# Tuning a minibinder against a Mucilaginibacter scramblase

The target is a scramblase from Mucilaginibacter, or possibly one domain of it: MEQFRSFDQLRTNELSVTRNGFFRPSFNLTDGQFIYGKLSYASLWKTVTILETAQKTWTIKRKGVFSRTLIITGQNEEELGMVIPEVWSRRIKLNMNNGFDAEFLNKKLFTRTFSLVNDRYGDILSIKTGLWSFKTPFNITFNLDLLKNIPDLPLMALLGVNLILIKQAQSAATAGVGS

The starting binder has 72 residues: SQLLRDFEEFVRVLRQFVADGDLTQEKIDFFLVALANFRAGFIEQNGEPSPDEPFIKQVRAYRRFLLAADAQ

A model of the two together, with the target as the first chain:
Amino acid sequence: MEQFRSFDQLRTNELSVTRNGFFRPSFNLTDGQFIYGKLSYASLWKTVTILETAQKTWTIKRKGVFSRTLIITGQNEEELGMVIPEVWSRRIKLNMNNGFDAEFLNKKLFTRTFSLVNDRYGDILSIKTGLWSFKTPFNITFNLDLLKNIPDLPLMALLGVNLILIKQAQSAATAGVGS
Amino acid sequence: SQLLRDFEEFVRVLRQFVADGDLTQEKIDFFLVALANFRAGFIEQNGEPSPDEPFIKQVRAYRRFLLAADAQ
Repeated sequence: MEQFRSFDQLRTNELSVTRNGFFRPSFNLTDGQFIYGKLSYASLWKTVTILETAQKTWTIKRKGVFSRTLIITGQNEEELGMVIPEVWSRRIKLNMNNGFDAEFLNKKLFTRTFSLVNDRYGDILSIKTGLWSFKTPFNITFNLDLLKNIPDLPLMALLGVNLILIKQAQSAATAGVGS
Repeated sequence: SQLLRDFEEFVRVLRQFVADGDLTQEKIDFFLVALANFRAGFIEQNGEPSPDEPFIKQVRAYRRFLLAADAQ
């Protein structure tokens, strides 16, 4: 029985992403003491991603077999939004059915930082990669002033991690080596 | 250890797909990625392996098997 601490109880603007397992891995968001969320997979082939937090669980699937668009569904199978890679840019749109819209993007070439930004709020969160650690591959920094204003900030964090993992798997398959 | 337990599961799953004749290109790529993860995880826990390290020898052997199956 997994217990998650709510994002409302964050003591810092920073969470680590930790890998658990080597064949069927899962990923936890942690501050070193508590777990705030988890990314896992419903099947061996990773076609269904499960995002869990203290208050909510979401399921992420591709829209179709050949689509790069991801559908976000809630616990009752309700569609909540979409993640849409743009054809002509490195930007990935996040469109929520409640009207919240944002973009994931790499802001700087040399920092390996994957950021969620929105016209209204600016920088919402950033995920740093390239940490040279198998067990702790990523770090997430939040704009804590926005915690009250973005009701599903935990979803946004886990989606960012999911997108990075998808890109890393694609790069590994192309190179013929795991990463 | 979790590394060894996960590797035993990897072997069981791989053997099942081989026995069923269901080792497609996509599945081969998946298993190759998993082997790279086992190597990276071993290195983080134990440092760079000697050439004689039994776990790494197994990883190399399965990698060689999968690459040969892919060339078919």

The site consists mostly of target loops rich in aromatic side chains. The target's Phe22 and Phe23 meet binder helices 1 and 2, while its Trp45 lies against binder Phe17, Lys27 and Phe30. Farther along helix 2, binder Asn37, Ala40 and Glu44 touch the target's Phe134. Polar contacts include a salt bridge from binder Glu9 to target Arg24 and hydrogen bonds from binder Glu44 to the target loop spanning Ser133 to Lys135.

All structures and binding outcomes here come from computation, not measurement. Each step mutates the binder and compares the variant with the baseline, the best design up to that point.

## 1. Ala36 to Pro

Changing Ala36 to Pro in helix 2 leaves predicted binding about the same. The alanine only grazes target Val177, and the proline has no steady partner. Elsewhere, binder Glu44 loses its hydrogen bonds, while binder Asn37 gains one to the backbone of target Phe22 and binder Val13 reaches target Leu44. These shifts may offset each other. The starting design remains the baseline.

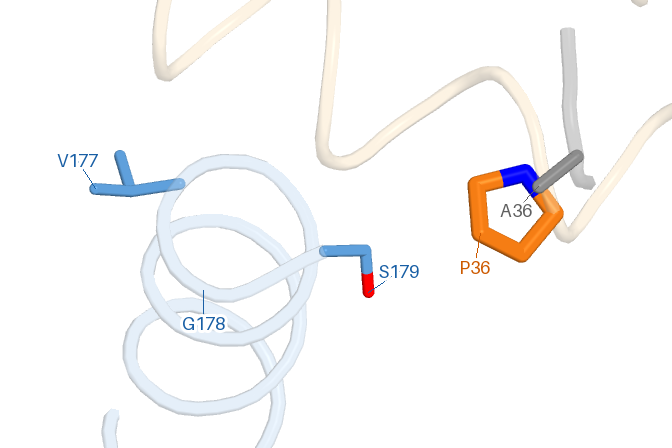
Ala36 to Pro near target Val177, Gly178 and Ser179, with the old side chain in gray, the new one in orange and target residues in blue. Only one of the repeated predictions is pictured each time, with dashes for its possible hydrogen bonds; a bond that most other predictions lack is treated as absent in the text.

## 2. Phe30 to Val and Asn37 to Asp

With Phe30 changed to Val and Asn37 to Asp, both in helix 2, the design is predicted to bind more tightly. Valine keeps the phenylalanine's contacts with target Leu44 and Trp45 but no longer reaches target Phe23. Aspartate stays against target Phe134, and its negative charge adds a salt bridge to target Arg19. Either the reduced bulk or the new charge pair could help, and this step cannot separate them. Both mutations enter the baseline.

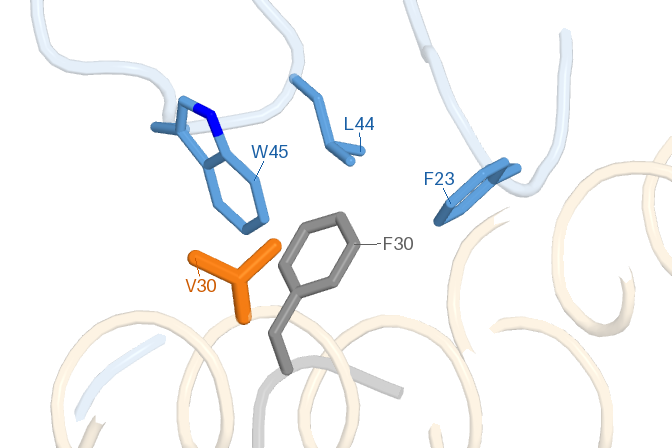
Phe30 to Val beside target Phe23, Leu44 and Trp45.

## 3. Leu32 to Pro

Mutating Leu32 to Pro in helix 2 is predicted to destabilize the complex severely. The leucine merely brushes target Ala173, yet the variant cannot be placed reliably on the target. Proline lacks the backbone NH that helical hydrogen bonding needs, so a distorted helix is a likelier cause than the lost contact. Its tolerance at binder position 36 suggests that the cost depends on location. Leu32 stays.

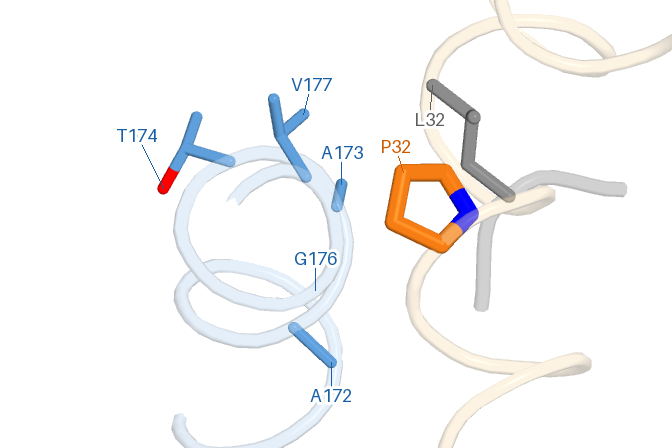
Leu32 to Pro, overlaid on the earlier design's pose, near target Ala172, Ala173, Thr174 and Val177.

## 4. Arg63 to Leu and Leu67 to Thr

Two helix 3 mutations, Arg63 to Leu and Leu67 to Thr, are together computed to be highly unfavorable. In the baseline, the arginine rests against target Gly176 and Val177 and hydrogen-bonds to the latter's backbone, while the leucine also touches that valine. The variant has no dependable binding arrangement. Leucine's side chain cannot donate the hydrogen bond, and threonine offers less nonpolar surface, so either change may be responsible. Neither is kept.

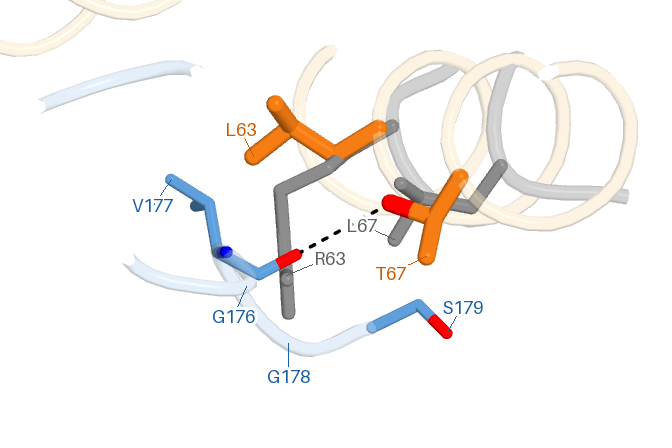
Arg63 to Leu and Leu67 to Thr with target Gly176, Val177, Gly178 and Ser179.

## 5. Gly41 to Leu

The Gly41 to Leu variant is predicted to bind far more weakly. This helix 2 glycine sits just within reach of target Phe22 and Phe134, and with leucine no convincing complex emerges. Glycine's lack of a side chain probably lets those rings approach the helix, whereas leucine would crowd them. A residue with little contact can still matter for the room it leaves. The baseline keeps Gly41.

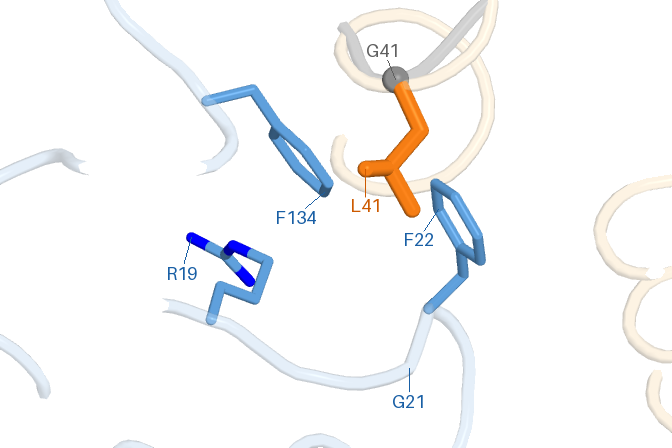
Gly41 to Leu, superimposed on the earlier design's pose, with target Arg19, Gly21, Phe22 and Phe134.

## 6. Asp37 to Asn and Val59 to Leu

Returning Asp37 to Asn while changing Val59 to Leu in helix 3 is computed to be roughly neutral. Asparagine gives up the salt bridge to target Arg19 but stays on target Phe134, and it now touches target Phe22 and hydrogen-bonds to its backbone. The leucine just reaches target Val177, where valine had no lasting contact. The salt bridge thus looks replaceable, although the second mutation could be masking a loss. The baseline retains Asp37 and Val59.

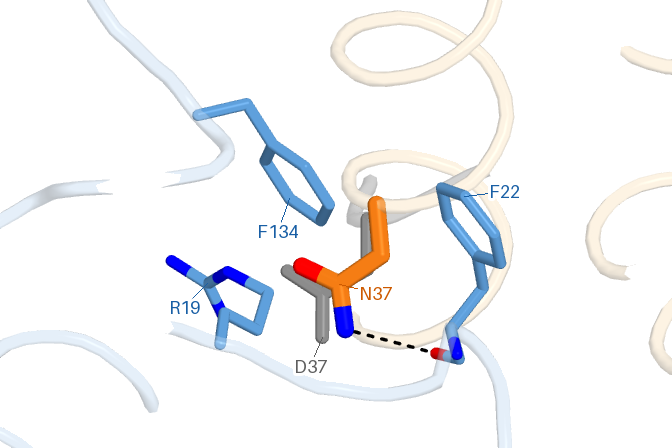
Asp37 to Asn among target Arg19, Phe22 and Phe134.

## 7. Phe10 to Trp and Val33 to Ser

Combining Phe10 to Trp in helix 1 with Val33 to Ser in helix 2 is predicted to destabilize the complex greatly. Tryptophan meets target Phe23 as phenylalanine does. Valine lies against target Ala169 and Ala173, whereas serine only skims target Ala169 and Ala172. Binder Glu9 and Val30 also lose packing against target Arg24 and Leu44, respectively, and binder Glu44 loses its hydrogen bond to target Ser133.

A small polar group may suit the alanine patch poorly, or the larger ring may displace the binder. Both mutations are dropped.

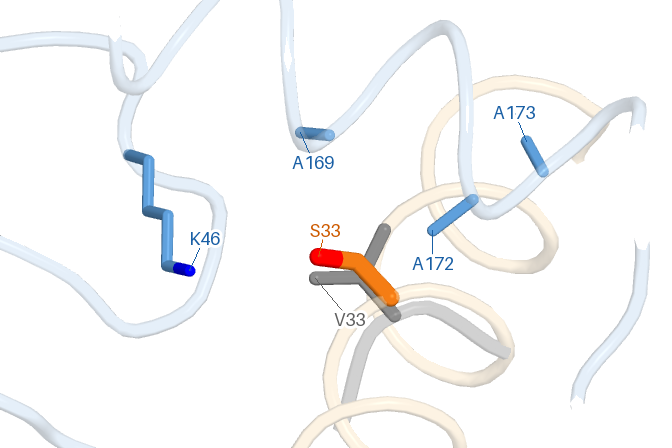
Val33 to Ser with target Lys46, Ala169, Ala172 and Ala173.

## 8. Glu44 to Val

On its own, Glu44 to Val in helix 2 is computed to be strongly unfavorable. The glutamate hydrogen-bonds to target Ser133 and to the backbone of target Phe134 and Lys135. Valine is short and nonpolar, unable to make these bonds, and the variant's position on the target becomes uncertain. The carboxylate plausibly anchors this loop. However, step 1 loses those bonds without a net predicted penalty, so lost packing or valine's weaker helix preference may also count. Glu44 is retained.

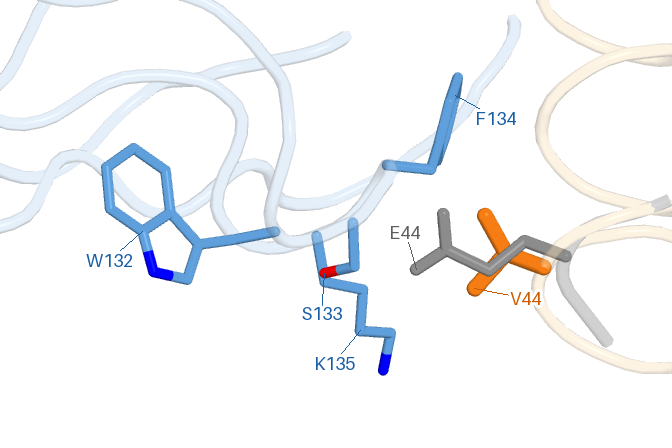
Glu44 to Val beside target Trp132, Ser133, Phe134 and Lys135.

## 9. Asp70 to Lys

Switching Asp70 to Lys in helix 3 is predicted to stabilize the complex. Aspartate has no consistent contact with the target, while lysine hydrogen-bonds to the backbone of target Ala173. Its long side chain ends in an amino group suited to a backbone carbonyl, which probably explains the gain. Lys70 joins the baseline.

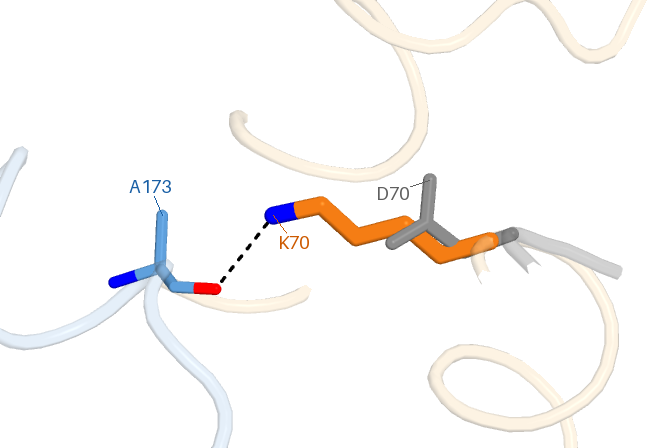
Asp70 to Lys with target Ala173.

## 10. Val30 to Phe

When Val30 goes back to Phe, the design is predicted to bind more weakly. The ring keeps valine's contacts with target Leu44 and Trp45 and adds target Phe23 and Lys46, while binder Val33 picks up target Ala172. But binder Phe31 loses target Phe23, and binder Lys70 loses its hydrogen bond.

The larger residue appears to gain contacts at the expense of the fit elsewhere. This step isolates one mutation from step 2 and supports valine in the current baseline, where it remains.

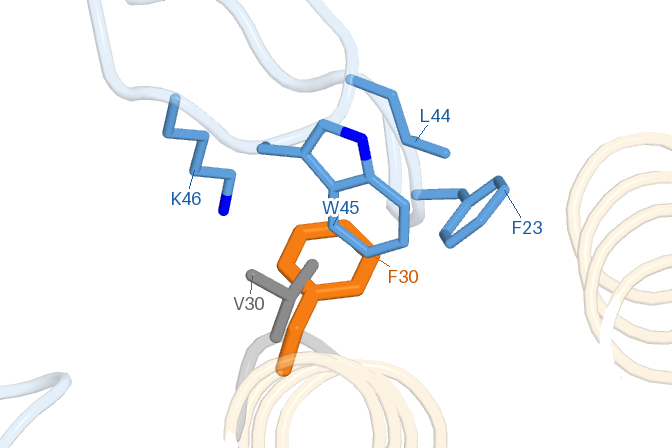
Val30 to Phe alongside target Phe23, Leu44, Trp45 and Lys46.

## 11. Asp6 to Ala

Trimming Asp6 to Ala in helix 1 makes little difference to predicted binding. Alanine still touches target Phe22 but cannot form aspartate's hydrogen bond to that residue's backbone. The bond may be worth little overall, since polar groups must shed water to pair up. The baseline is unchanged.

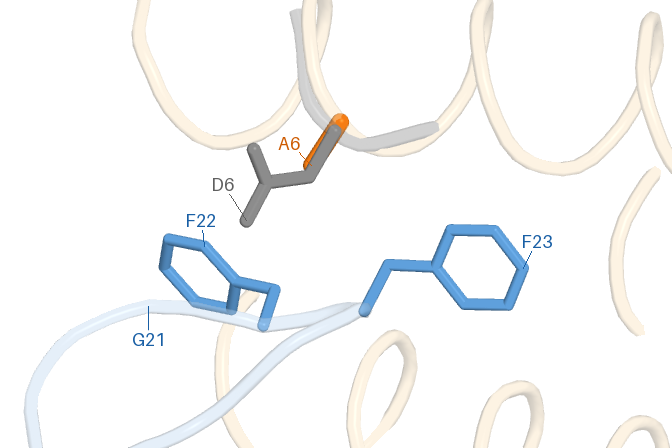
Asp6 to Ala near target Gly21, Phe22 and Phe23.

## 12. Pro51 to Glu

The loop mutation Pro51 to Glu is computed to be about neutral. Neither residue makes persistent contact with the target, which fits the lack of response to a new charge and a freer backbone. The mutation is not carried forward.

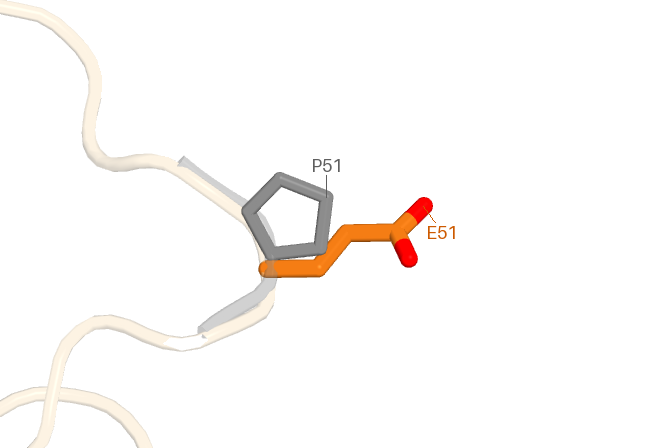
Pro51 to Glu, with no target residue close enough to be drawn.

## 13. Phe17 to Val

Changing Phe17 to Val in helix 1 gives a design predicted to bind more tightly. Both side chains contact target Trp45, and with valine present, binder Asp6 also reaches target Phe23. As at binder position 30, a compact hydrophobic residue may let the helices settle better around the tryptophan, though the contacts explain the gain only in part. Val17 becomes part of the baseline.

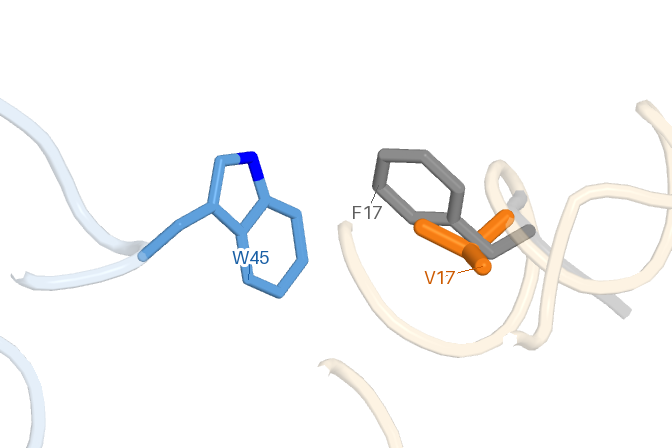
Phe17 to Val next to target Trp45.

## 14. Asp6 to Trp

Enlarging Asp6 to Trp is computed to be unfavorable. Tryptophan keeps contact with target Phe22 and Phe23 and adds target Arg24, but forfeits the backbone hydrogen bond. Meanwhile, binder Gln2, Glu9 and Phe38 lose their packing against target Phe22, Arg24 and Phe23, respectively. Because alanine gives up the same hydrogen bond with little predicted effect, crowding is the likelier cause. Asp6 stays.

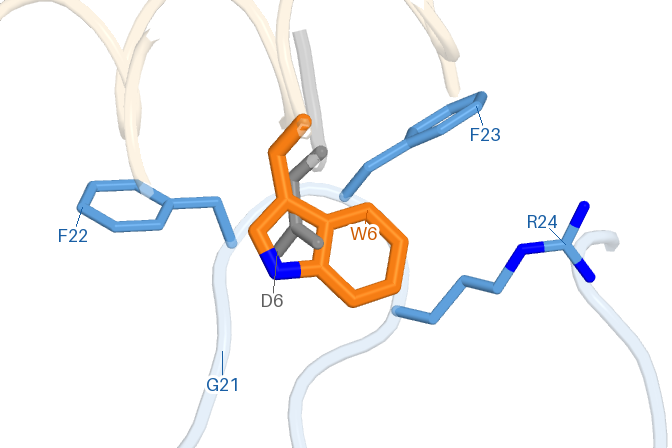
Asp6 to Trp with target Gly21, Phe22, Phe23 and Arg24.

## 15. Val30 to Pro and Ala36 to Val

Together, Val30 to Pro and Ala36 to Val in helix 2 are predicted to destabilize the complex. Proline preserves the contact with target Trp45, and the new valine meets target Ala172 more fully than alanine does. Yet binder Asp6 loses target Phe23, and binder Arg63 loses a hydrogen bond to the backbone of target Gly176. Proline may strain the helix, but the two mutations are not tested separately. Neither is adopted.

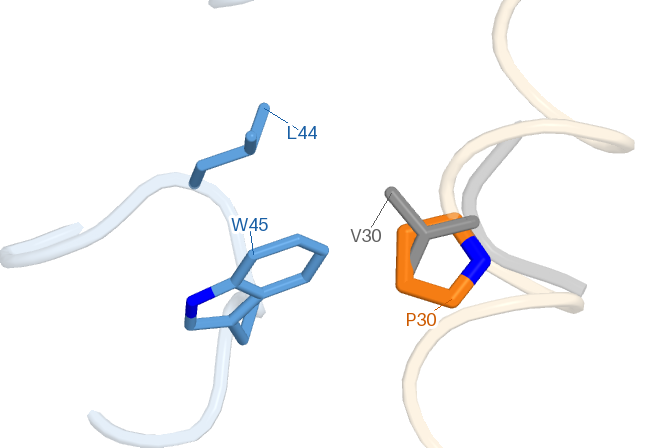
Val30 to Pro beside target Leu44 and Trp45.

## The final design and what the target wants

The best design is the baseline set in step 13, carrying Phe17 to Val, Phe30 to Val, Asn37 to Asp and Asp70 to Lys. It is predicted to bind far more tightly than the start, and its interface is modelled with confidence.

Final sequence: SQLLRDFEEFVRVLRQVVADGDLTQEKIDVFLVALADFRAGFIEQNGEPSPDEPFIKQVRAYRRFLLAAKAQ

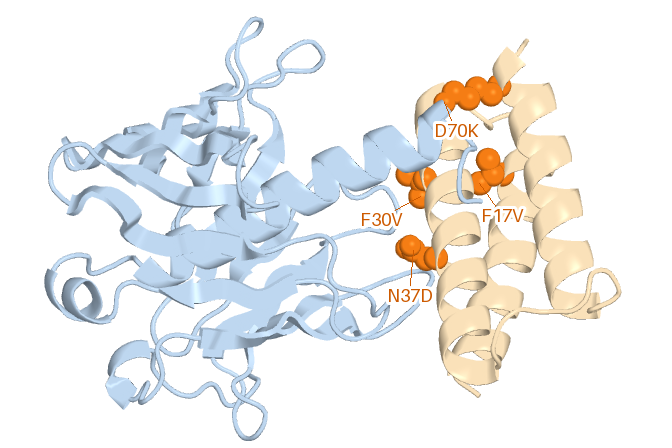
The whole final complex, with the target in pale blue, the binder in pale orange and side chains that differ from the start as orange spheres.

The predictions favor a hydrophobic binder surface around target Phe22 and Phe23, supplied here by binder Leu3, Phe10, Val13, Phe31, Ala34 and Phe38. Beside target Trp45, they prefer valine to phenylalanine at binder positions 17 and 30. Near target Phe134, they favor glycine at binder position 41 and a hydrogen-bonding glutamate at 44, while aspartate or possibly asparagine serves at 37.

Along the target stretch from Ala169 to Val177, they favor a long hydrogen-bond donor, lysine, at binder position 70. They also support keeping binder Val33, Arg63 and Leu67, although that evidence comes from paired mutations.

On the binder, the predictions argue against bulky side chains at positions 6 and 41, valine at 44, and proline at 32 and perhaps 30. Overall, they favor side chains that fit their own spot while leaving the rest of the interface in place.